The target is the barstar (barnase inhibitor) domain-containing protein from Dactylosporangium, and the binder is a 63-residue minibinder.

Target sequence: MQPMLGAPRGPGQGQLETTGYGGGMEAPPRGQFVAVELTHDRFQEFVDEVQTAAYVEDADLRVVLGAACTTAARAVEHLCGVLQLPYAASRGWHDMLEAIGDRAASLRQFVVILDATDLLKHEDPDLWHELIGNLHGGPHCMGGGWNTLMLADDPYRWETTPFRTAAGAEQAHARRR

Starting binder sequence: RRVLRVIFFFDPNSTFTVTLSADELFEFIRLLLKAANSGDPGDDPVFHFFAFLRRLFRRRRRR

Predicted structure:
Amino acid sequence: MQPMLGAPRGPGQGQLETTGYGGGMEAPPRGQFVAVELTHDRFQEFVDEVQTAAYVEDADLRVVLGAACTTAARAVEHLCGVLQLPYAASRGWHDMLEAIGDRAASLRQFVVILDATDLLKHEDPDLWHELIGNLHGGPHCMGGGWNTLMLADDPYRWETTPFRTAAGAEQAHARRR
Amino acid sequence: RRVLRVIFFFDPNSTFTVTLSADELFEFIRLLLKAANSGDPGDDPVFHFFAFLRRLFRRRRRR
């Protein structure tokens, strides 16, 4: 059956905003995530509280520094360490993604990305969407598990960065071409 | 003031935006952490999001 596209849960139901759709349909997000507008002076307090909550709940929390991941090579180095991936994952982008996908199939993690607008900002937007999809662990990953992704950055950086939303992703994709 | 804009991305072209205090955001985070640890694999993130919103707005109205 066609997803009835009643999939949008019926027009007039729920509070749906079509913000990422604005100028086209290129580069839609490949996974679910939460974007949080948070000024930089609040980052440490935020992380401290999330870490405390994760400790209390015995949850697997990973904190990623988006500013350390501005290119694919930098992201491979940082994520392999933060996510404690096998050494083989450090060989390159594809090996890293495979390891992330394998990990997501067996573990539920909460991943917080600080300075999120810096994540892969010097790369093709397709790499960003590829990473987000594998970190989320959606349907095309083995095991079918999923993680909670929280992307945090300053409101101004979200407004001025090509990757801040689906609309920003579309805009960034158009520019990078 | 400690107002945080939070945007939820559910699928391509579908988002929902809400403004939360820091305390409200951490209440939400704790709900997600608890749900994950309960081992209930059928939970739809959208359900947790809307359940949280109903509780939040009911509370805001009581004042």

Every structure and every verdict on binding below was computed by structure prediction; none was measured at the bench.

The first step made three substitutions in the starting design, I7H/N13W/L32H. Ile7, on the binder's first strand, paired backbone to backbone with the target's Ala35; Asn13, in a loop, lay against Tyr21; and Leu32, on the first helix, sat on Phe110 and Thr148. Computed I7H/N13W/L32H against the current lead came out flat for binding, so the starting design stayed in place. His7 kept the strand pairing and added a hydrogen bond to Glu37, while His32 kept its predecessor's neighbors. Trp13 lost Tyr21, which may have offset the gain.

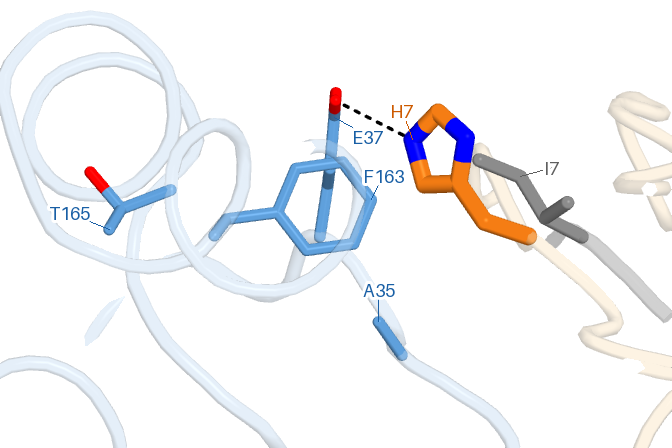
Close-up of I7H, with the old side chain in gray, the new one in orange and the target's Ala35, Glu37, Phe163 and Thr165 in blue. Here and below, any dashes link polar atoms that lie close in one sampled model; the text goes by what most predictions agree on, which may be fewer bonds.

The next step was I7T/F9P. Ile7 held its backbone pairing with Ala35, and Phe9, two residues along the same strand, paired with Phe33 and packed against Phe33, Thr165 and Ala166. So here's the deal with the I7T/F9P variant: it was predicted to bind the target worse, and the lead was kept. The model settled on no reliable placement, so there are no new contacts to read. Proline fits poorly in a paired strand, which probably hurt, though the two changes were not separated.

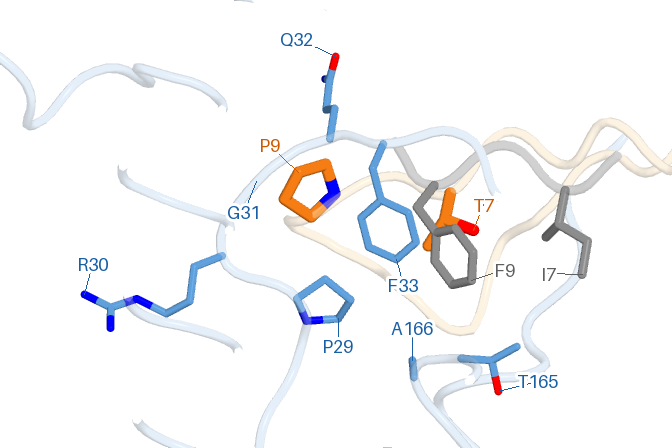
Close-up of F9P and I7T, the variant laid onto the earlier design's pose, with the target's Pro29 to Phe33, Thr165 and Ala166.

F10L/R30K followed. Phe10 made a hydrogen bond to Gln32 through its own backbone, and Arg30, on the first helix, only grazed Ala53. The modeled complex suggested that F10L/R30K, versus the current lead, loosened binding to the target, and the lead stood. No dependable pose emerged. Leucine can still offer the backbone bond, so the contacts do not explain the loss; the missing aromatic ring is one possibility.

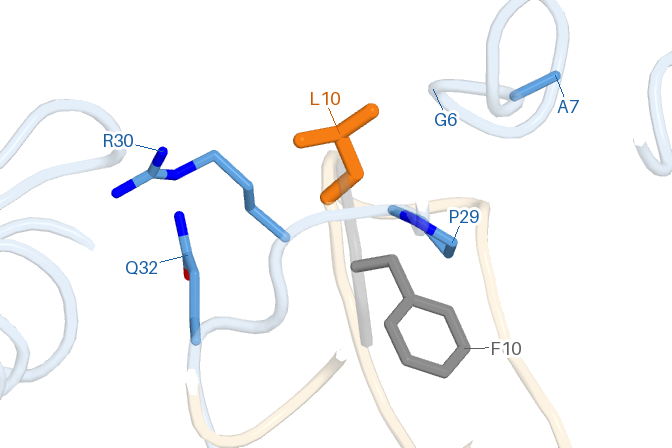
Close-up of F10L, with the target's Gly6, Ala7, Pro29, Arg30 and Gln32.

The next step returned to Phe9, with its pairing to Phe33 and its packing on Phe33, Thr165 and Ala166, in F9N/T15K. Thr15, on the second strand, had no lasting contact with the target. Computed F9N/T15K was negative for binding relative to the current lead, which was retained. The prediction gave no trustworthy interface. A small polar side chain is likely a poor replacement for a ring in a largely nonpolar spot, but T15K could have contributed.

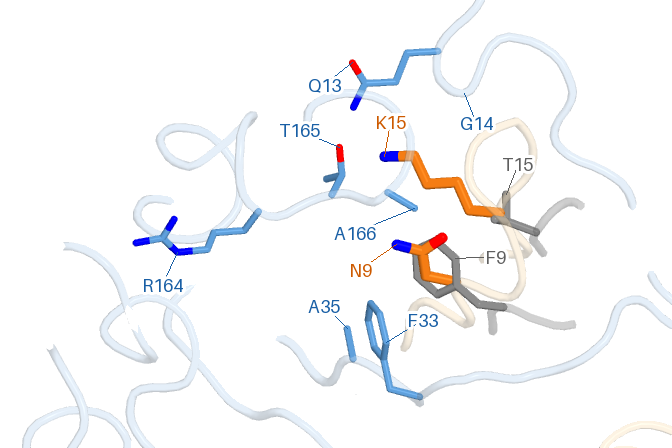
Close-up of F9N and T15K, with the target's Gln13, Gly14, Phe33, Ala35, Arg164, Thr165 and Ala166.

F8D/A36S came next. Phe8 lay on the target's Val34, and Ala36, late in the first helix, made only a marginal contact with Arg108. So here's the deal with the F8D/A36S variant: it was expected to bind the target worse, leaving the lead unchanged. The binder was not placed with confidence. A charged aspartate facing valine is the likelier culprit, though this pair cannot prove it.

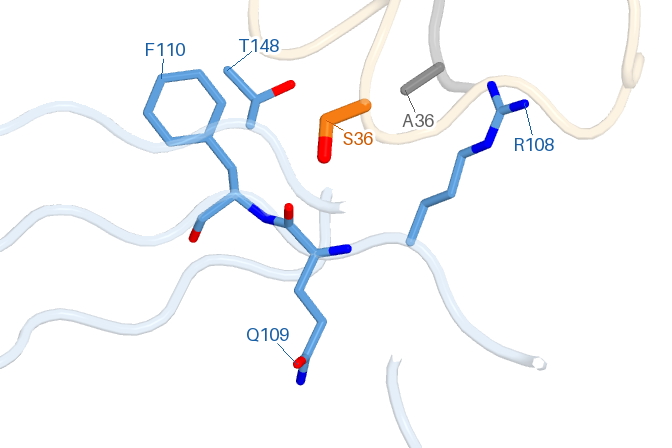
Close-up of A36S, with the target's Arg108, Gln109, Phe110 and Thr148.

The next step was R5F/A35M. Arg5, on the first strand, did double duty at Glu37, pairing with its backbone and forming a salt bridge; the binder's Ala35 just brushed Arg108. The modeled complex suggested that R5F/A35M weakened binding relative to the current lead, which remained. The new pose was too uncertain to interpret. Phenylalanine cannot replace the charge that answered Glu37, a plausible reason for the drop.

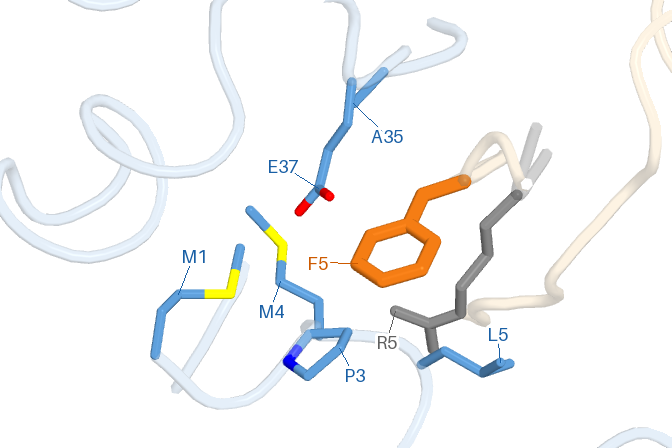
Close-up of R5F, with the target's Met1, Pro3, Met4, Leu5, Ala35 and Glu37.

R5D/L33N changed the same arginine, with its pairing and salt bridge to Glu37, together with Leu33, a first-helix residue buried among Ala53, Ala54, Glu57 and Phe110. Computed R5D/L33N was strongly negative for binding against the current lead, which was kept. No credible pose was found. Aspartate would set negative charge against Glu37, and asparagine would put a polar group in a mostly greasy pocket; either could have done the damage.

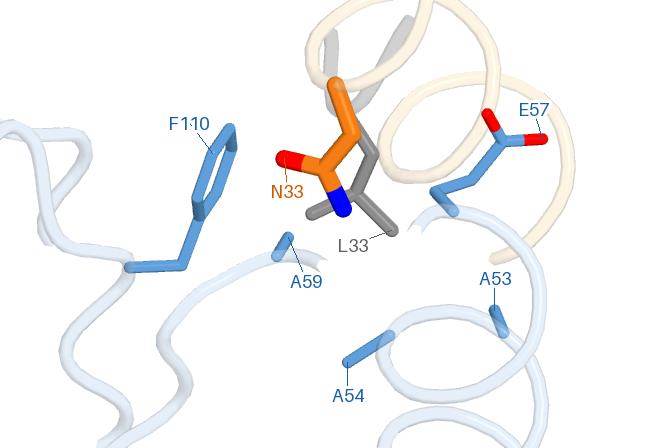
Close-up of L33N, the variant laid onto the earlier design's pose, with the target's Ala53, Ala54, Glu57, Ala59 and Phe110.

In F9Y/L25M, Phe9 again started from its pairing and packing at Phe33, while Leu25, on the first helix, had slight contact with Val36 and Phe46. So here's the deal with the F9Y/L25M variant: it was predicted to bind the target about the same, so the lead did not change. The pose moved. Tyr9 now lay against Gly31 and His129, Met25 packed on Val36, and Arg2 gained salt bridges to Glu45 and Glu49. Tyrosine keeps the aromatic ring, which may be why the change was tolerated.

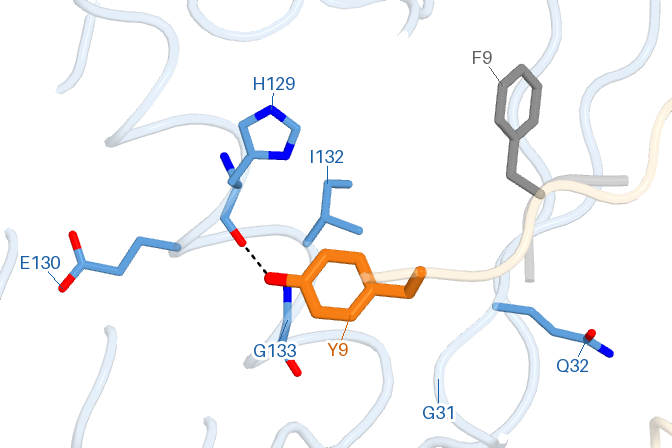
Close-up of F9Y, the old binder laid onto the new pose, with the target's Gly31, Gln32, His129, Glu130, Ile132 and Gly133.

T19D/F26M was next. Thr19, on the second strand, had no steady target contact, while Phe26, on the first helix, packed on Phe46 and Glu49. The modeled complex suggested that T19D/F26M, versus the current lead, tightened binding to the target, and this variant became the new lead. Met26 settled on Glu49 and Val50, and the binder's Val6 gained contact with Val36. Asp19 still touched nothing lasting, and the shifted pose gave up Arg5's salt bridge to Glu37 and Arg2's packing on Arg42. The contacts therefore do not account for the gain.

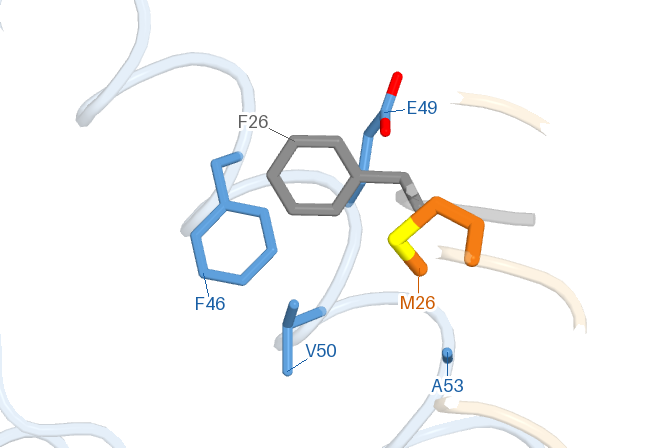
Close-up of F26M, with the target's Phe46, Glu49, Val50 and Ala53.

On that lead, the next step tried L25S/L33F/V46K. Leu25 packed on Val36 and Phe46, Leu33 filled the pocket of Ala53, Ala54, Glu57, Ala59 and Phe110, and Val46, on the second helix, hardly reached Gln32. Computed L25S/L33F/V46K was heavily negative for binding versus the current lead, which carried on. The model could not place it reliably. Serine gives up greasy contact and phenylalanine may be too bulky for the pocket, but the three changes came as a package.

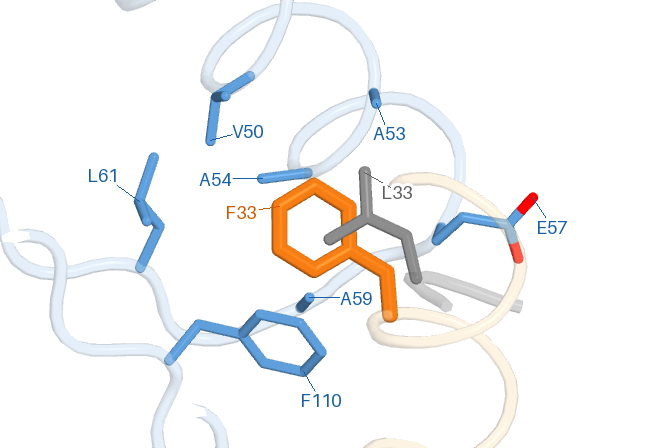
Close-up of L33F, with the target's Val50, Ala53, Ala54, Glu57, Ala59, Leu61 and Phe110.

Then came L4N/A22D. Leu4, on the first strand, sat on Leu38, and Ala22, on the first helix, was only just within reach of Arg42. So here's the deal with the L4N/A22D variant: it was predicted to bind the target better, and it became the lead. Asn4 formed a hydrogen bond to Arg42 and Asp22 a salt bridge to it, while Arg2 packed on Arg42 and bridged to Glu45. Opposite charge at Arg42 probably helped, though the two substitutions were not tested apart.

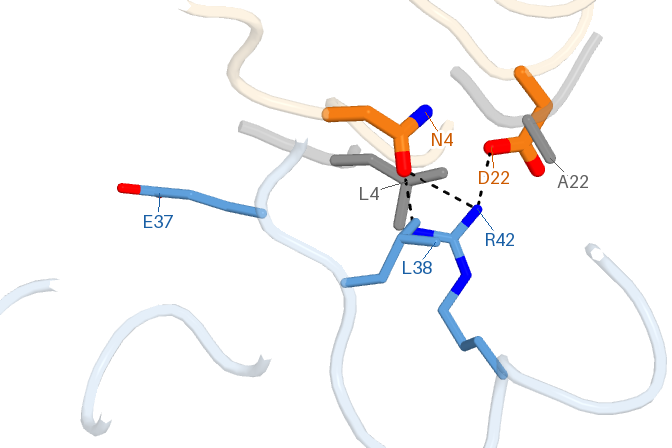
Close-up of L4N and A22D, with the target's Glu37, Leu38 and Arg42.

D22N/R30Y/L53N followed. Asp22 held its salt bridge with Arg42, Arg30 skimmed Ala53, and Leu53, on the second helix, had no steady contact. The modeled complex suggested that D22N/R30Y/L53N greatly loosened binding relative to the current lead, which stayed. Asn22 kept a hydrogen bond to Arg42 and Tyr30 packed on Glu57, but the pose shifted and Arg2 lost its bridge to Glu45. Losing the negative charge at 22 may be part of the story.

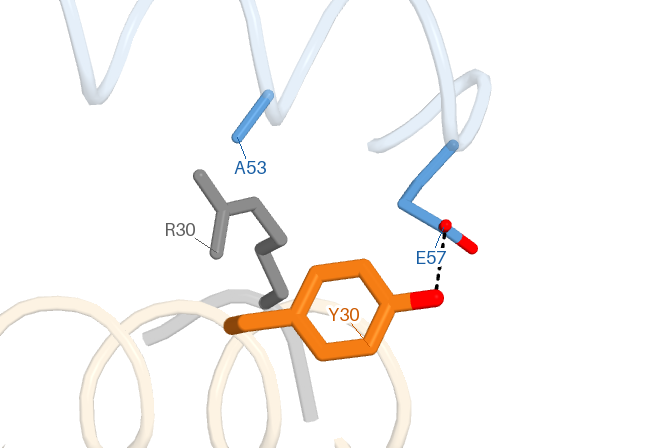
Close-up of R30Y, with the target's Ala53 and Glu57.

The next step was L25Y/P41E. Leu25 packed on Phe46, and Pro41, in a loop, lightly touched Arg108, Gly143 and Gly144. Computed L25Y/P41E was sharply negative for binding against the current lead, which was retained. No firm pose came back, so the cause is open; tyrosine's larger, more polar side chain may not suit this spot.

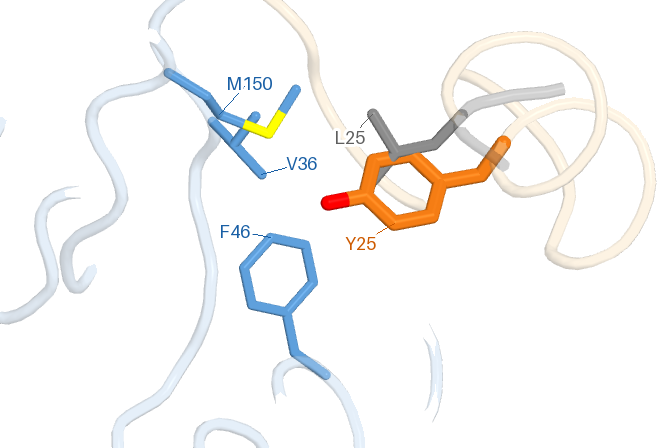
Close-up of L25Y, with the target's Val36, Phe46 and Met150.

S14R/F57A came after that. Ser14, on the second strand, made a fleeting contact with Thr18, and Phe57, on the second helix, packed on Pro8. So here's the deal with the S14R/F57A variant: it was expected to bind the target about the same, and the lead held. Arg14 made only light contact with Leu16, Glu17 and Thr18, and Ala57 touched nothing steadily. The ring at 57 apparently contributed little, unless Arg14 made up for it.

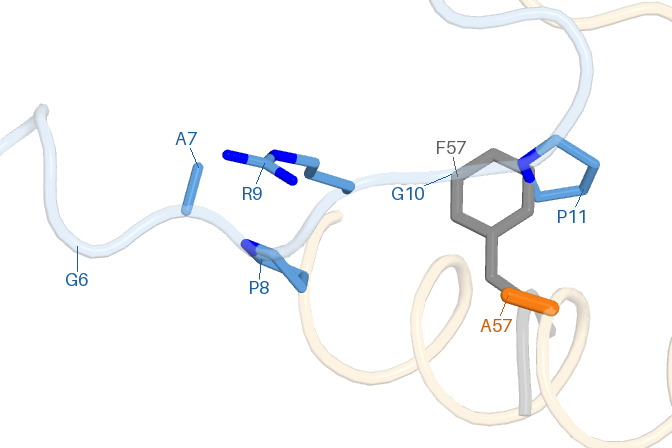
Close-up of F57A, with the target's Gly6 through Pro11.

In D22Y/L25Y/V46I, Asp22 again began with its salt bridge to Arg42, Leu25 with its packing on Phe46, and Val46 with a faint contact at Gln32. The modeled complex suggested that D22Y/L25Y/V46I, versus the current lead, loosened binding by a wide margin, so the lead was unchanged. Tyr22 turned to Glu49, Tyr25 packed on Val36 and Phe46, and Arg2 lost both Arg42 and Glu45. Removing the acid that answered Arg42 is a reasonable suspect.

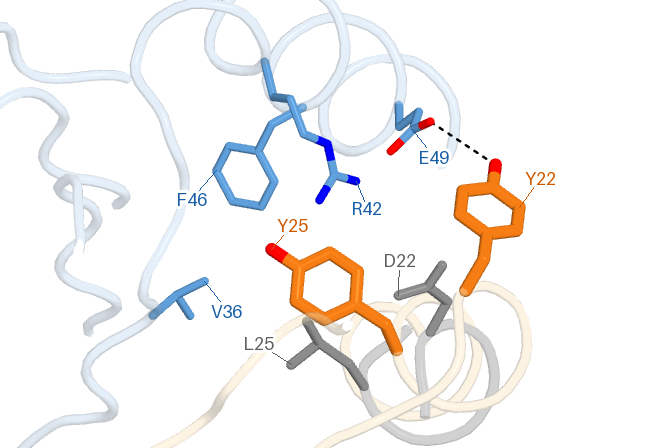
Close-up of D22Y and L25Y, with the target's Val36, Arg42, Phe46 and Glu49.

V3Y/N13R/G42V was next. Val3, on the first strand, and Gly42, in a loop, had no steady target contacts; Asn13 loosely touched the stretch from Thr18 to Tyr21. Computed V3Y/N13R/G42V was positive for binding against the current lead and replaced it. Tyr3 packed across Arg9, Gly10 and Pro11. Arg13 paired with Thr19 through its backbone, and its side chain bonded to the backbone of Tyr21. Arg5 also reached Ala7 and Arg9, while Leu25 lost Phe46. The larger side chains at 3 and 13 likely helped by covering more of the target; Val42 still touched nothing.

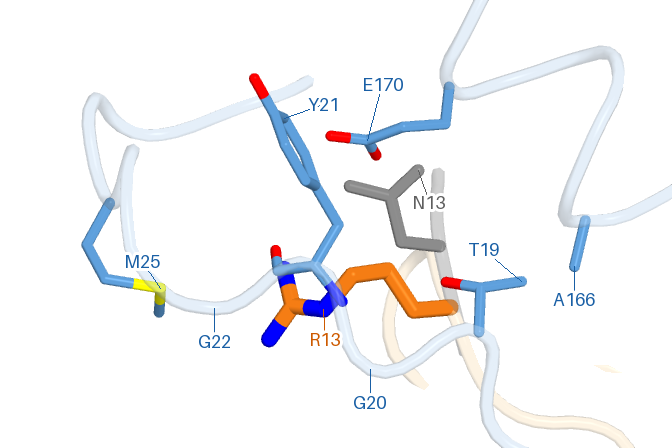
Close-up of N13R, with the target's Thr19 to Gly22, Met25, Ala166 and Glu170.

The next step was F8L/T15R. Phe8 packed on Val34, and Thr15 paired backbone to backbone with Glu17. So here's the deal with the F8L/T15R variant: it was predicted to bind the target about the same, and the lead was not replaced. Leu8 made weaker contact with Phe33 and Val34, while Arg15 kept the pairing and added a salt bridge to Glu17. One change may have offset the other.

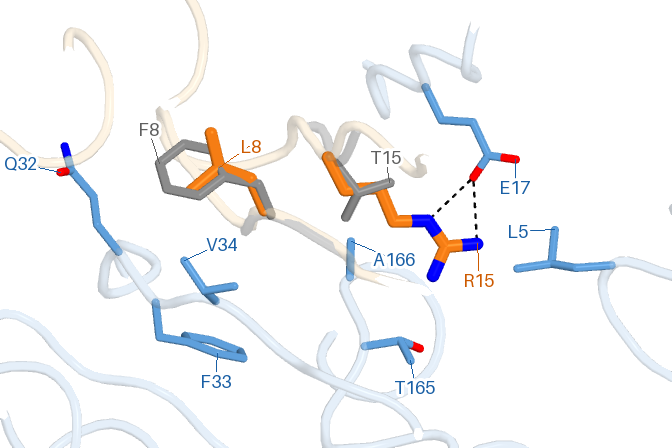
Close-up of T15R and F8L, with the target's Leu5, Glu17, Gln32, Phe33, Val34, Thr165 and Ala166.

That was the last step, so the V3Y/N13R/G42V variant is the overall best. It carries V3Y/L4N/N13R/T19D/A22D/F26M/G42V relative to the start, and is predicted to bind far better.

Final binder sequence: RRYNRVIFFFDPRSTFTVDLSDDELMEFIRLLLKAANSGDPVDDPVFHFFAFLRRLFRRRRRR

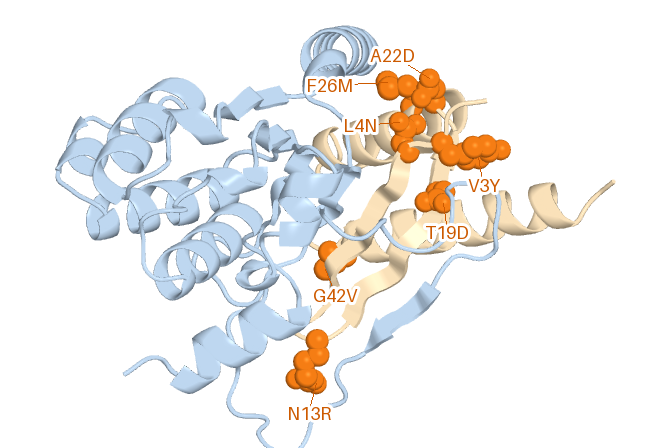
The whole final complex, with the target in pale blue, the binder in pale orange and the side chains that differ from the start as orange spheres.

Taken together, the predictions favor a binder whose first strand pairs with the target's edge from Phe33 to Glu37. Position 9 wants an aromatic ring: tyrosine was tolerated, while the proline and asparagine variants fell. Position 8 seems to accept phenylalanine or leucine but probably not an acid, and arginine at 5 suits Glu37. On the first helix, leucine at 33 looks best for the pocket around Ala53, Ala54 and Phe110, since variants with a polar or bulkier residue there did far worse. Position 25 appears to want leucine or methionine rather than serine or tyrosine, and methionine serves well at 26. Near Arg42, aspartate at 22 looks valuable, with asparagine at 4 as a partner. Tyrosine at 3 and arginine at 13 extend the contact over the target's loops. Positions 32 and 57 look more forgiving. The things to avoid are proline in the pairing strand, negative charge facing Glu37 and loss of the acid facing Arg42. Most of these substitutions were tried in company, so each preference is a lead to test singly, not a settled rule.